The starting design was a 64-residue minibinder that lay with two helices against small ribosomal subunit protein uS11 from Rhodopirellula baltica. All structures and binding effects described here were computed, and none was measured.

Target sequence: MAKTNKKKRIRRNVSNGVAHVHATFNNTTVTITDAKGDTLCWASAGTSGFKGSRKSTPFAGQCAAQQAAEKATKFGMRDVEVRVKGPGSGRESAITALQAAGLNVKLIEEVTPIPHNGCRPRKKRRV

Starting design: SESDERKEVLKEAVEEMVDALKELYRKLKEAEGDKEKRKILIEIMEDVITVMIKVIRDYIKNNQ

The two are predicted to dock like this:
């Protein structure tokens, strides 16, 4: 039977991977790797806002995650663990967008680097 | 081969990051005189560079 509707797939099939979300105050990056840690694709909110005539959008983390997820599904990605780091407000939006793009989020893990000198003075609140 | 495929996937991802950095640099030049916008652009460029370094480092570690 002749091929009539086969999508061109130039990459191996990777059904399980890791989505690394780094949410800063000004940018969100989403990098999707296989289980071994090799990067398959990536997207960034800041770079998305500079293509074409559109300026930055209010849901930048969602845009980055959606773009990364769309690329990942071309590798056959179905299941991801999400590793999130950084304080930015786009982290929840990024996770939601990964799910909306069809990825099954199996686990969410926050990966916060330990501060260099480990200083943890608490700001006191007396109300 | 699978090894060649992994290298080609890495190359494509890095090329996209380089293209993004070129576009960011152009925007940085266009933002002359806008100190706050330039600061934001530089932060985004730093993020992309950090991702690129990690991507390359992880590849080398996994494929030695």
């Amino acid at each position: 039977m002749a091929k009539t509707n086969k999508k061109k797939r130039i990459r191996r099939n990777v059904s399980n991977g890791v989505a690394h979300v780094h949410a800063t105050f000004n940018n969100t990056t989403v990098t999707i790797t296989d289980a071994k840690g090799d990067t398959l694709c990536w997207a960034s909110a800041g770079t998305s806002g500079f293509k074409g005539s559109r300026k930055s959008t209010p849901f930048a983390g969602q845009c980055a995650a959606q773009q990364a997820a769309e690329k990942a599904t071309k590798f056959g990605m179905r299941d991801v663990e999400v590793r999130v780091k950084g304080p930015g407000s786009g982290r929840e939006s990024a996770i939601t967008a990964l799910q909306a793009a069809g990825l099954n989020v199996k686990l969410i893990e926050e990966v916060t680097p330990i501060p260099h000198n480990g200083c943890r003075p608490r700001k006191k609140r007396r109300v | 081969s699978e090894s060649d495929e992994r290298k080609e996937v890495l190359k494509e991802a890095v090329e996209e990051m380089v293209d993004a950095l070129k576009e960011l640099y152009r925007k940085l030049k266009e933002a002359e005189g806008d100190k706050e916008k330039r600061k934001i652009l530089i932060e985004i460029m730093e993020d992309v560079i950090t991702v690129m370094i990690k991507v390359i480092r992880d590849y080398i570690k996994n494929n030695q």

On the first helix, binder E5 and R6 met target R12, V9 rested against target L40 and F75, and E16, M17 and A20 gathered around target W42. The second helix ran from the target's N26 loop across strand residues N27 and T29, ending with binder N62 and N63 hydrogen-bonded to the target loop that carries K36 and D38.

Each step mutated the working design, the best binder up to that point.

## Step 1: M17V

Binder M17, on the first helix, lay against target W42 and was shortened to valine. Predicted binding was about the same, so the starting design stayed. Valine still reached the tryptophan, which suggests that this contact did not need methionine's length.

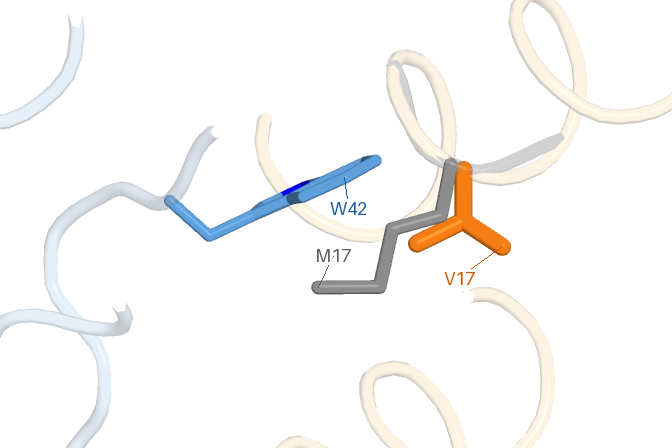
M17V beside target W42, with the old side chain in gray, the new one in orange and target residues in blue. Dashes in these pictures mark polar contacts in a single prediction; the text follows the consensus of the predictions, so the two can differ.

## Step 2: V9I

V9I added a carbon to the first-helix side chain that touched target L40 and F75. It made no appreciable difference to predicted binding and was dropped. Isoleucine kept both partners and also reached target R11 and R12, but the second helix lost packing against target N27, T29 and G46, possibly offsetting the gain.

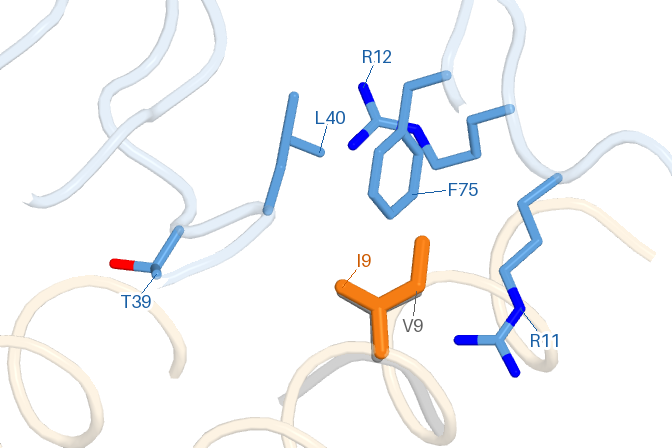
V9I among target R11, R12, T39, L40 and F75.

## Step 3: I40Q

On the second helix, binder I40 leaned on target N26 and was replaced with glutamine. Predicted binding became stronger, and I40Q entered the working design. The glutamine only grazed N26, while far along the helix binder N63 gained a hydrogen bond to target K36. A polar side chain may suit this polar loop better than a hydrophobic one, though the local contacts do not explain the gain.

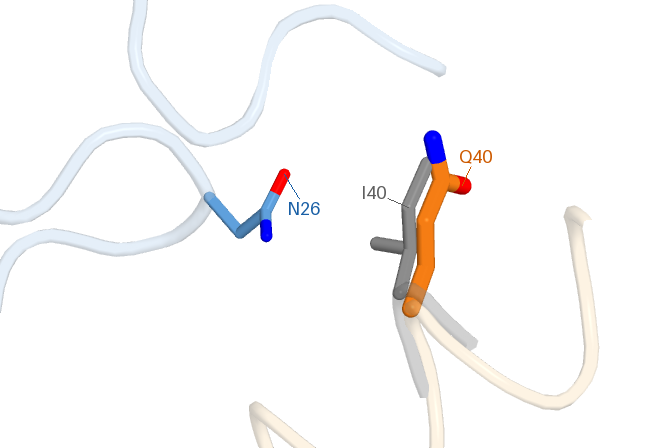
I40Q next to target N26.

## Step 4: R6K and N63H

This step mutated both ends of the binder. R6 formed salt bridges with target D34 and D38, close to the like charges of target R12 and K36, and binder N63 hydrogen-bonded to target K36 and D38. The pair weakened predicted binding and was not kept.

Lysine held only the D38 bridge, histidine made neither hydrogen bond, and neighbouring binder N62 lost contacts with target K36. A looser hold on this loop is the likely cause, but this step alone could not separate the mutations.

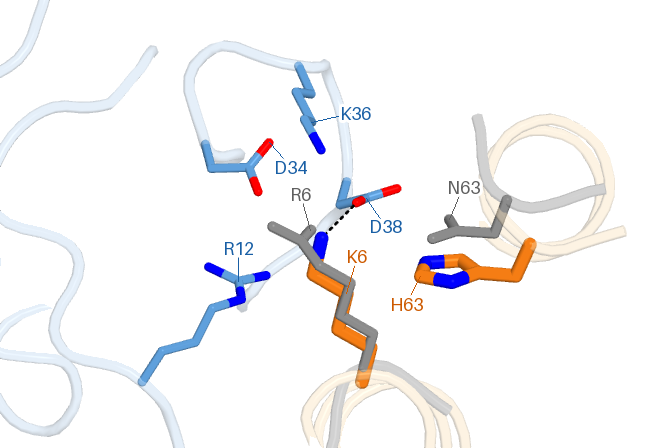
R6K and N63H with target R12, D34, K36 and D38.

## Step 5: R6K and E12D

R6K again replaced the arginine bridging target D34 and D38, now alongside a shortening of binder E12, which had no steady partner in the working design. Predicted binding was essentially unchanged, and neither mutation was adopted.

Lysine again gave up the D34 bridge, and binder D12 found no lasting contact. That bridge therefore looks dispensable, which points to N63H as the likelier source of the loss in step 4.

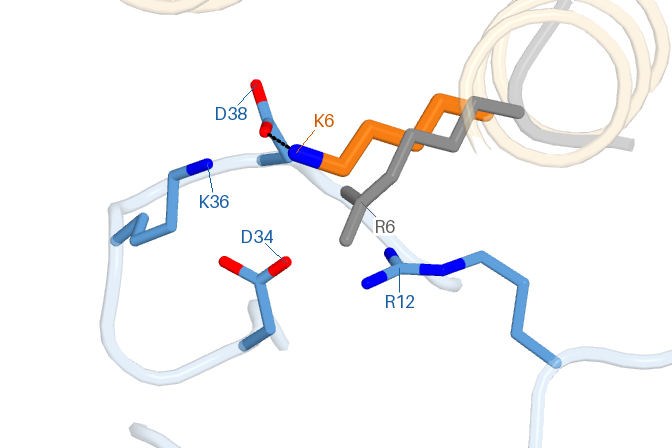
R6K with target R12, D34, K36 and D38.

## Step 6: N62T

Near the end of the second helix, binder N62 packed against target K36 and hydrogen-bonded to its backbone and to target D38. With threonine there, predicted binding was far weaker, so asparagine stayed.

Threonine kept only the bond to the K36 backbone, and binder N63 lost its hydrogen bonds to K36 and D38 as well. The short, branched side chain probably could not span the loop as the amide had, unsettling its neighbour too.

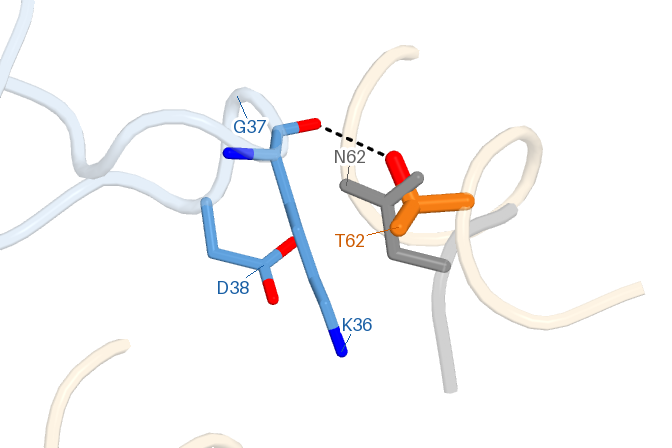
N62T beside target K36, G37 and D38.

## Step 7: Q40K and D47Q

Both mutations fell on the second helix, where Q40 brushed target N26 and D47 touched and hydrogen-bonded to target N27. Predicted binding came out slightly stronger, and both were carried forward.

Binder K40 remained at the fringe of N26. Q47 kept the N27 contacts and added hydrogen bonds to target T29 and the backbone of target H22. The longer, neutral amide plausibly helped by reaching further across the strands, although its effect was not isolated.

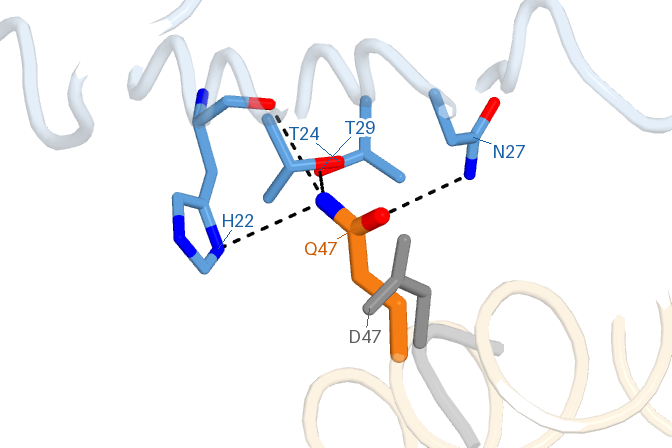
D47Q with target H22, T24, N27 and T29.

## Step 8: K37L

Binder K37, a second-helix residue without a stable target contact, became leucine. Predicted binding stayed level, and the working design kept its lysine. Leucine did not engage the target either, so the added hydrophobic surface apparently had nothing to pack against.

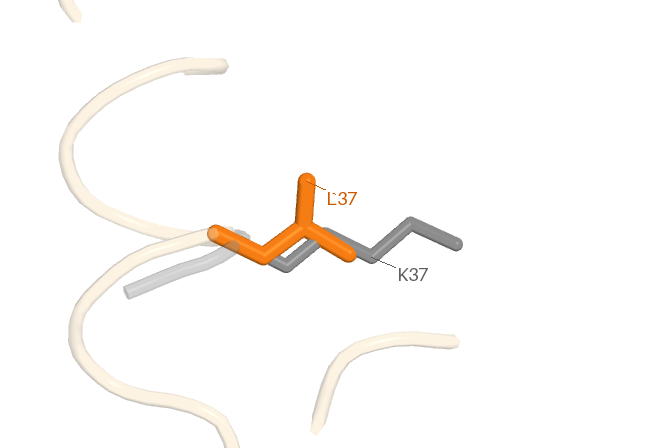
K37L, with no target residue near enough to be drawn.

## Step 9: V9I and V48I

Two binder valines were enlarged to isoleucine: V9, against target L40 and F75, and V48, on the second helix against target W42. There was no clear change in predicted binding, and both valines were retained. The isoleucines kept those partners, with I9 also touching target R12. Valine seems to have supplied enough hydrophobic contact at both sites.

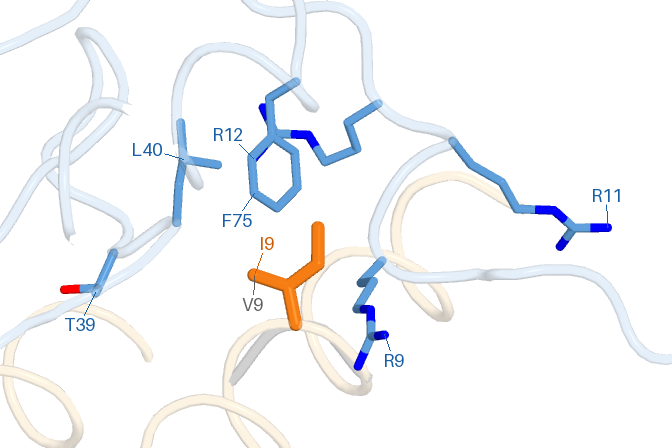
V9I with target R9, R11, R12, T39, L40 and F75.

## Step 10: A20Q and E43S

Binder A20, on the first helix, sat against target W42 and T47, while E43, on the second, hydrogen-bonded to target N26. Changing them to glutamine and serine strengthened predicted binding, and both joined the working design.

Q20 stayed against W42 and formed a new hydrogen bond to target S44. Binder S43 preserved the bond to N26, and binder I44 now touched N26 too, although the first helix lost its packing against target F50. Glutamine can lay its methylenes on a ring while its amide bonds beyond it, which may account for the gain, but serine could also have contributed.

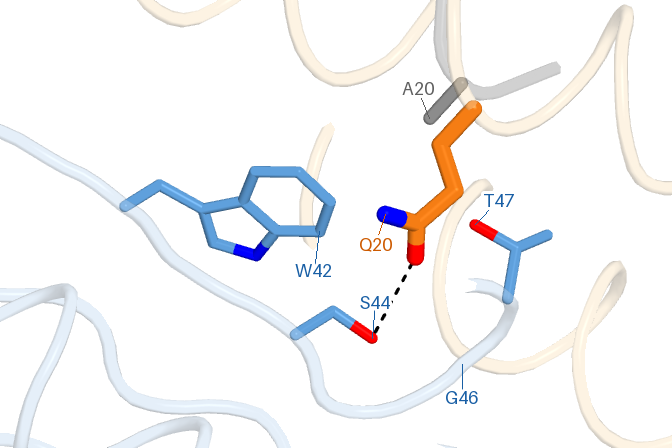
A20Q with target W42, S44, G46 and T47.

## Step 11: S43D

The new binder S43, hydrogen-bonded to target N26, was changed to aspartate. Predicted binding hardly moved, so serine remained. Aspartate also bonded to N26, as glutamate and serine had, suggesting that this contact accepts either a neutral or an acidic partner.

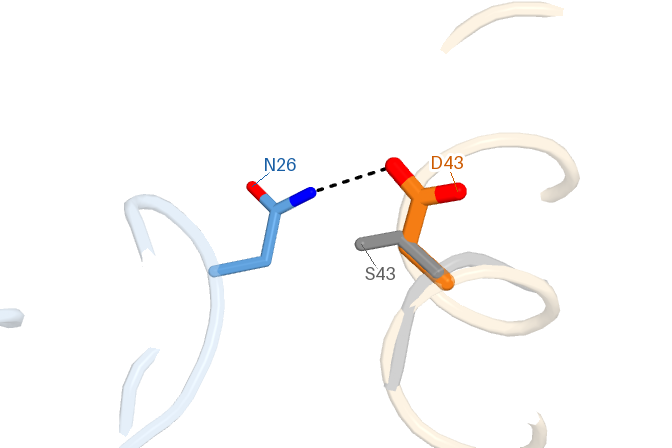
S43D next to target N26.

## Step 12: E5D

Early in the first helix, binder E5 lay along target R11 and R12, with a salt bridge to R12 and a hydrogen bond to its backbone. Shortening it to aspartate gave weaker predicted binding, and the mutation was discarded. D5 kept the salt bridge but lost the packing and the backbone bond. Charge alone thus appears insufficient here without glutamate's reach.

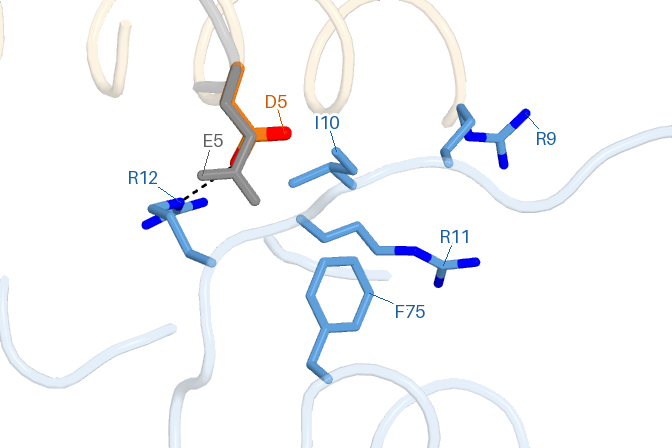
E5D with target R9, I10, R11, R12 and F75.

## Step 13: K40Q and Q47N

Binder K40, by now resting on target N26, returned to glutamine, and binder Q47, spread over target H22, T24, N27 and T29, was shortened to asparagine. Predicted binding was weaker, leaving the working design as it was.

Q40 touched target N26 and F50. N47 hydrogen-bonded to H22 and N27 but packed only against N27, and binder Q20 lost its bond to target S44. Reduced coverage of the strands is a plausible cause, though the two mutations were not separated.

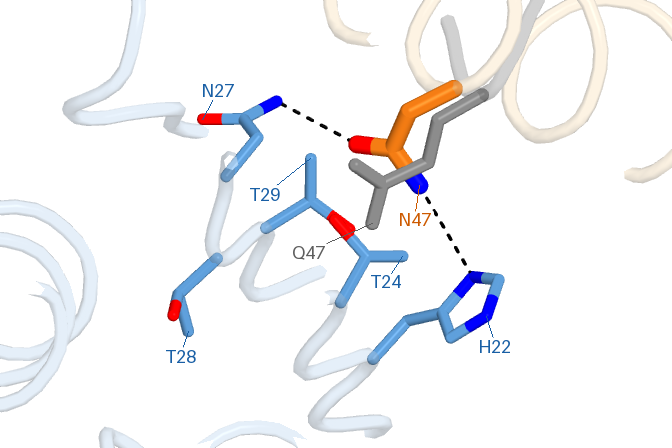
Q47N with target H22, T24, N27, T28 and T29.

## Step 14: K40Q and N62H

K40Q, beside target N26, was paired with histidine in place of binder N62, which bonded to target D38 and the backbone of target K36. The result was far weaker predicted binding, and neither mutation was kept.

The binder could not be placed reliably on the target, so no new contacts could be read. Since Q40 had been part of an earlier working design and N62T had also been very costly, losing the asparagine is the more likely explanation.

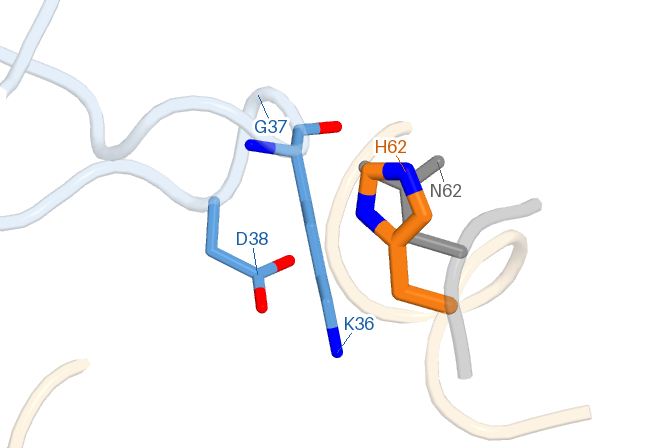
N62H with target K36, G37 and D38.

## Step 15: Q47N and V48L

Adjacent second-helix residues were mutated: Q47, which covered target H22, T24, N27 and T29, and V48, which touched target W42. Together they weakened predicted binding and were set aside.

Leucine still met W42. N47 hydrogen-bonded to H22, N27 and T29, yet again packed only against N27, and binder Q20 again lost its bond to target S44. The parallel with step 13 suggests that asparagine was too short even with its hydrogen bonds, although it was never tried alone.

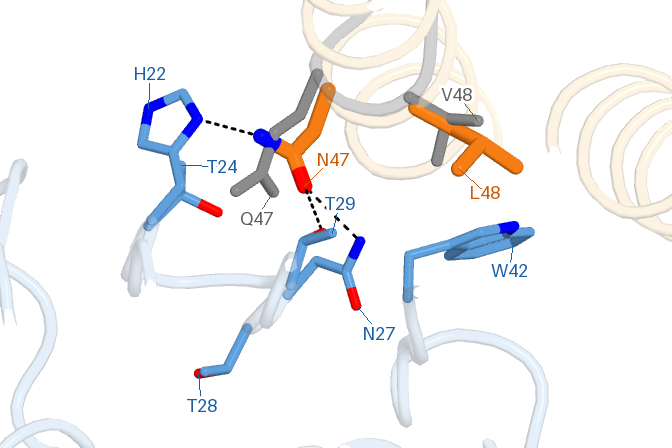
Q47N and V48L with target H22, T24, N27, T28, T29 and W42.

## Step 16: V9K and V55S

Binder V9, against target L40 and F75, became lysine, and V55, on the second helix against target T39, became serine. Predicted binding was much weaker, and the valines stayed.

K9 left L40 and lay against target R9, I10 and F75, while S55 traded packing for a hydrogen bond to T39. Binder E5 and R6 also lost contacts with target R12. Giving up hydrophobic packing probably did the damage, but each mutation's share is unknown.

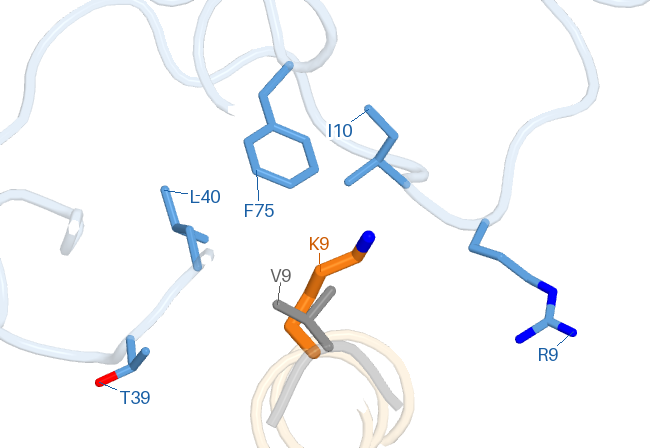
V9K with target R9, I10, T39, L40 and F75.

## The final design

The best design overall was the one reached in step 10. It differed from the start by A20Q, I40K, E43S and D47Q, and it had far stronger predicted binding and a confidently modelled interface.

Final design: SESDERKEVLKEAVEEMVDQLKELYRKLKEAEGDKEKRKKLISIMEQVITVMIKVIRDYIKNNQ

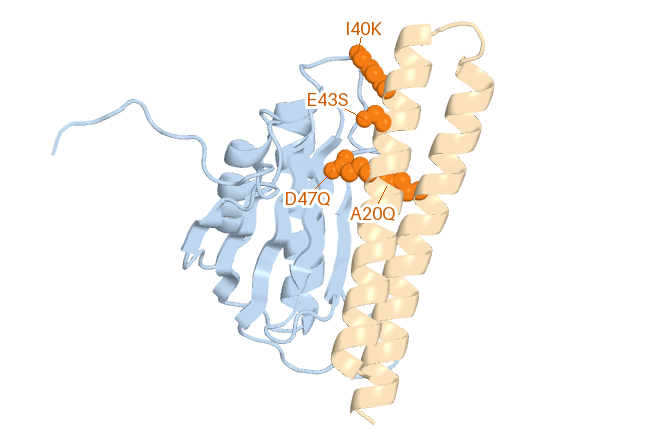
The whole final complex, with the target in pale blue, the binder in pale orange and the side chains that differ from the start as orange spheres.

## What this target wants from a binder

The predictions favored polar side chains of the right length to pack and hydrogen-bond at once. The clearest cases were binder N62, supported by N63, at the target's K36 and D38, and binder E5 along target R11 and R12. Binder Q47 across the target's strands and Q20 at target W42 and S44 fitted the same pattern, though their evidence came from paired mutations.

They also favored modest hydrophobic residues: binder V9 at target L40 and F75, binder V55 at target T39, and binder positions 17 and 48 at target W42. Extra bulk at 9 and 48 brought no predicted benefit. Near target N26, polar residues were preferred at binder position 40, and serine or aspartate served equally at 43.

The changes to avoid, by these predictions, were replacing binder N62, shortening E5, making V9 and V55 polar together, and probably shortening Q47 or putting histidine at 63.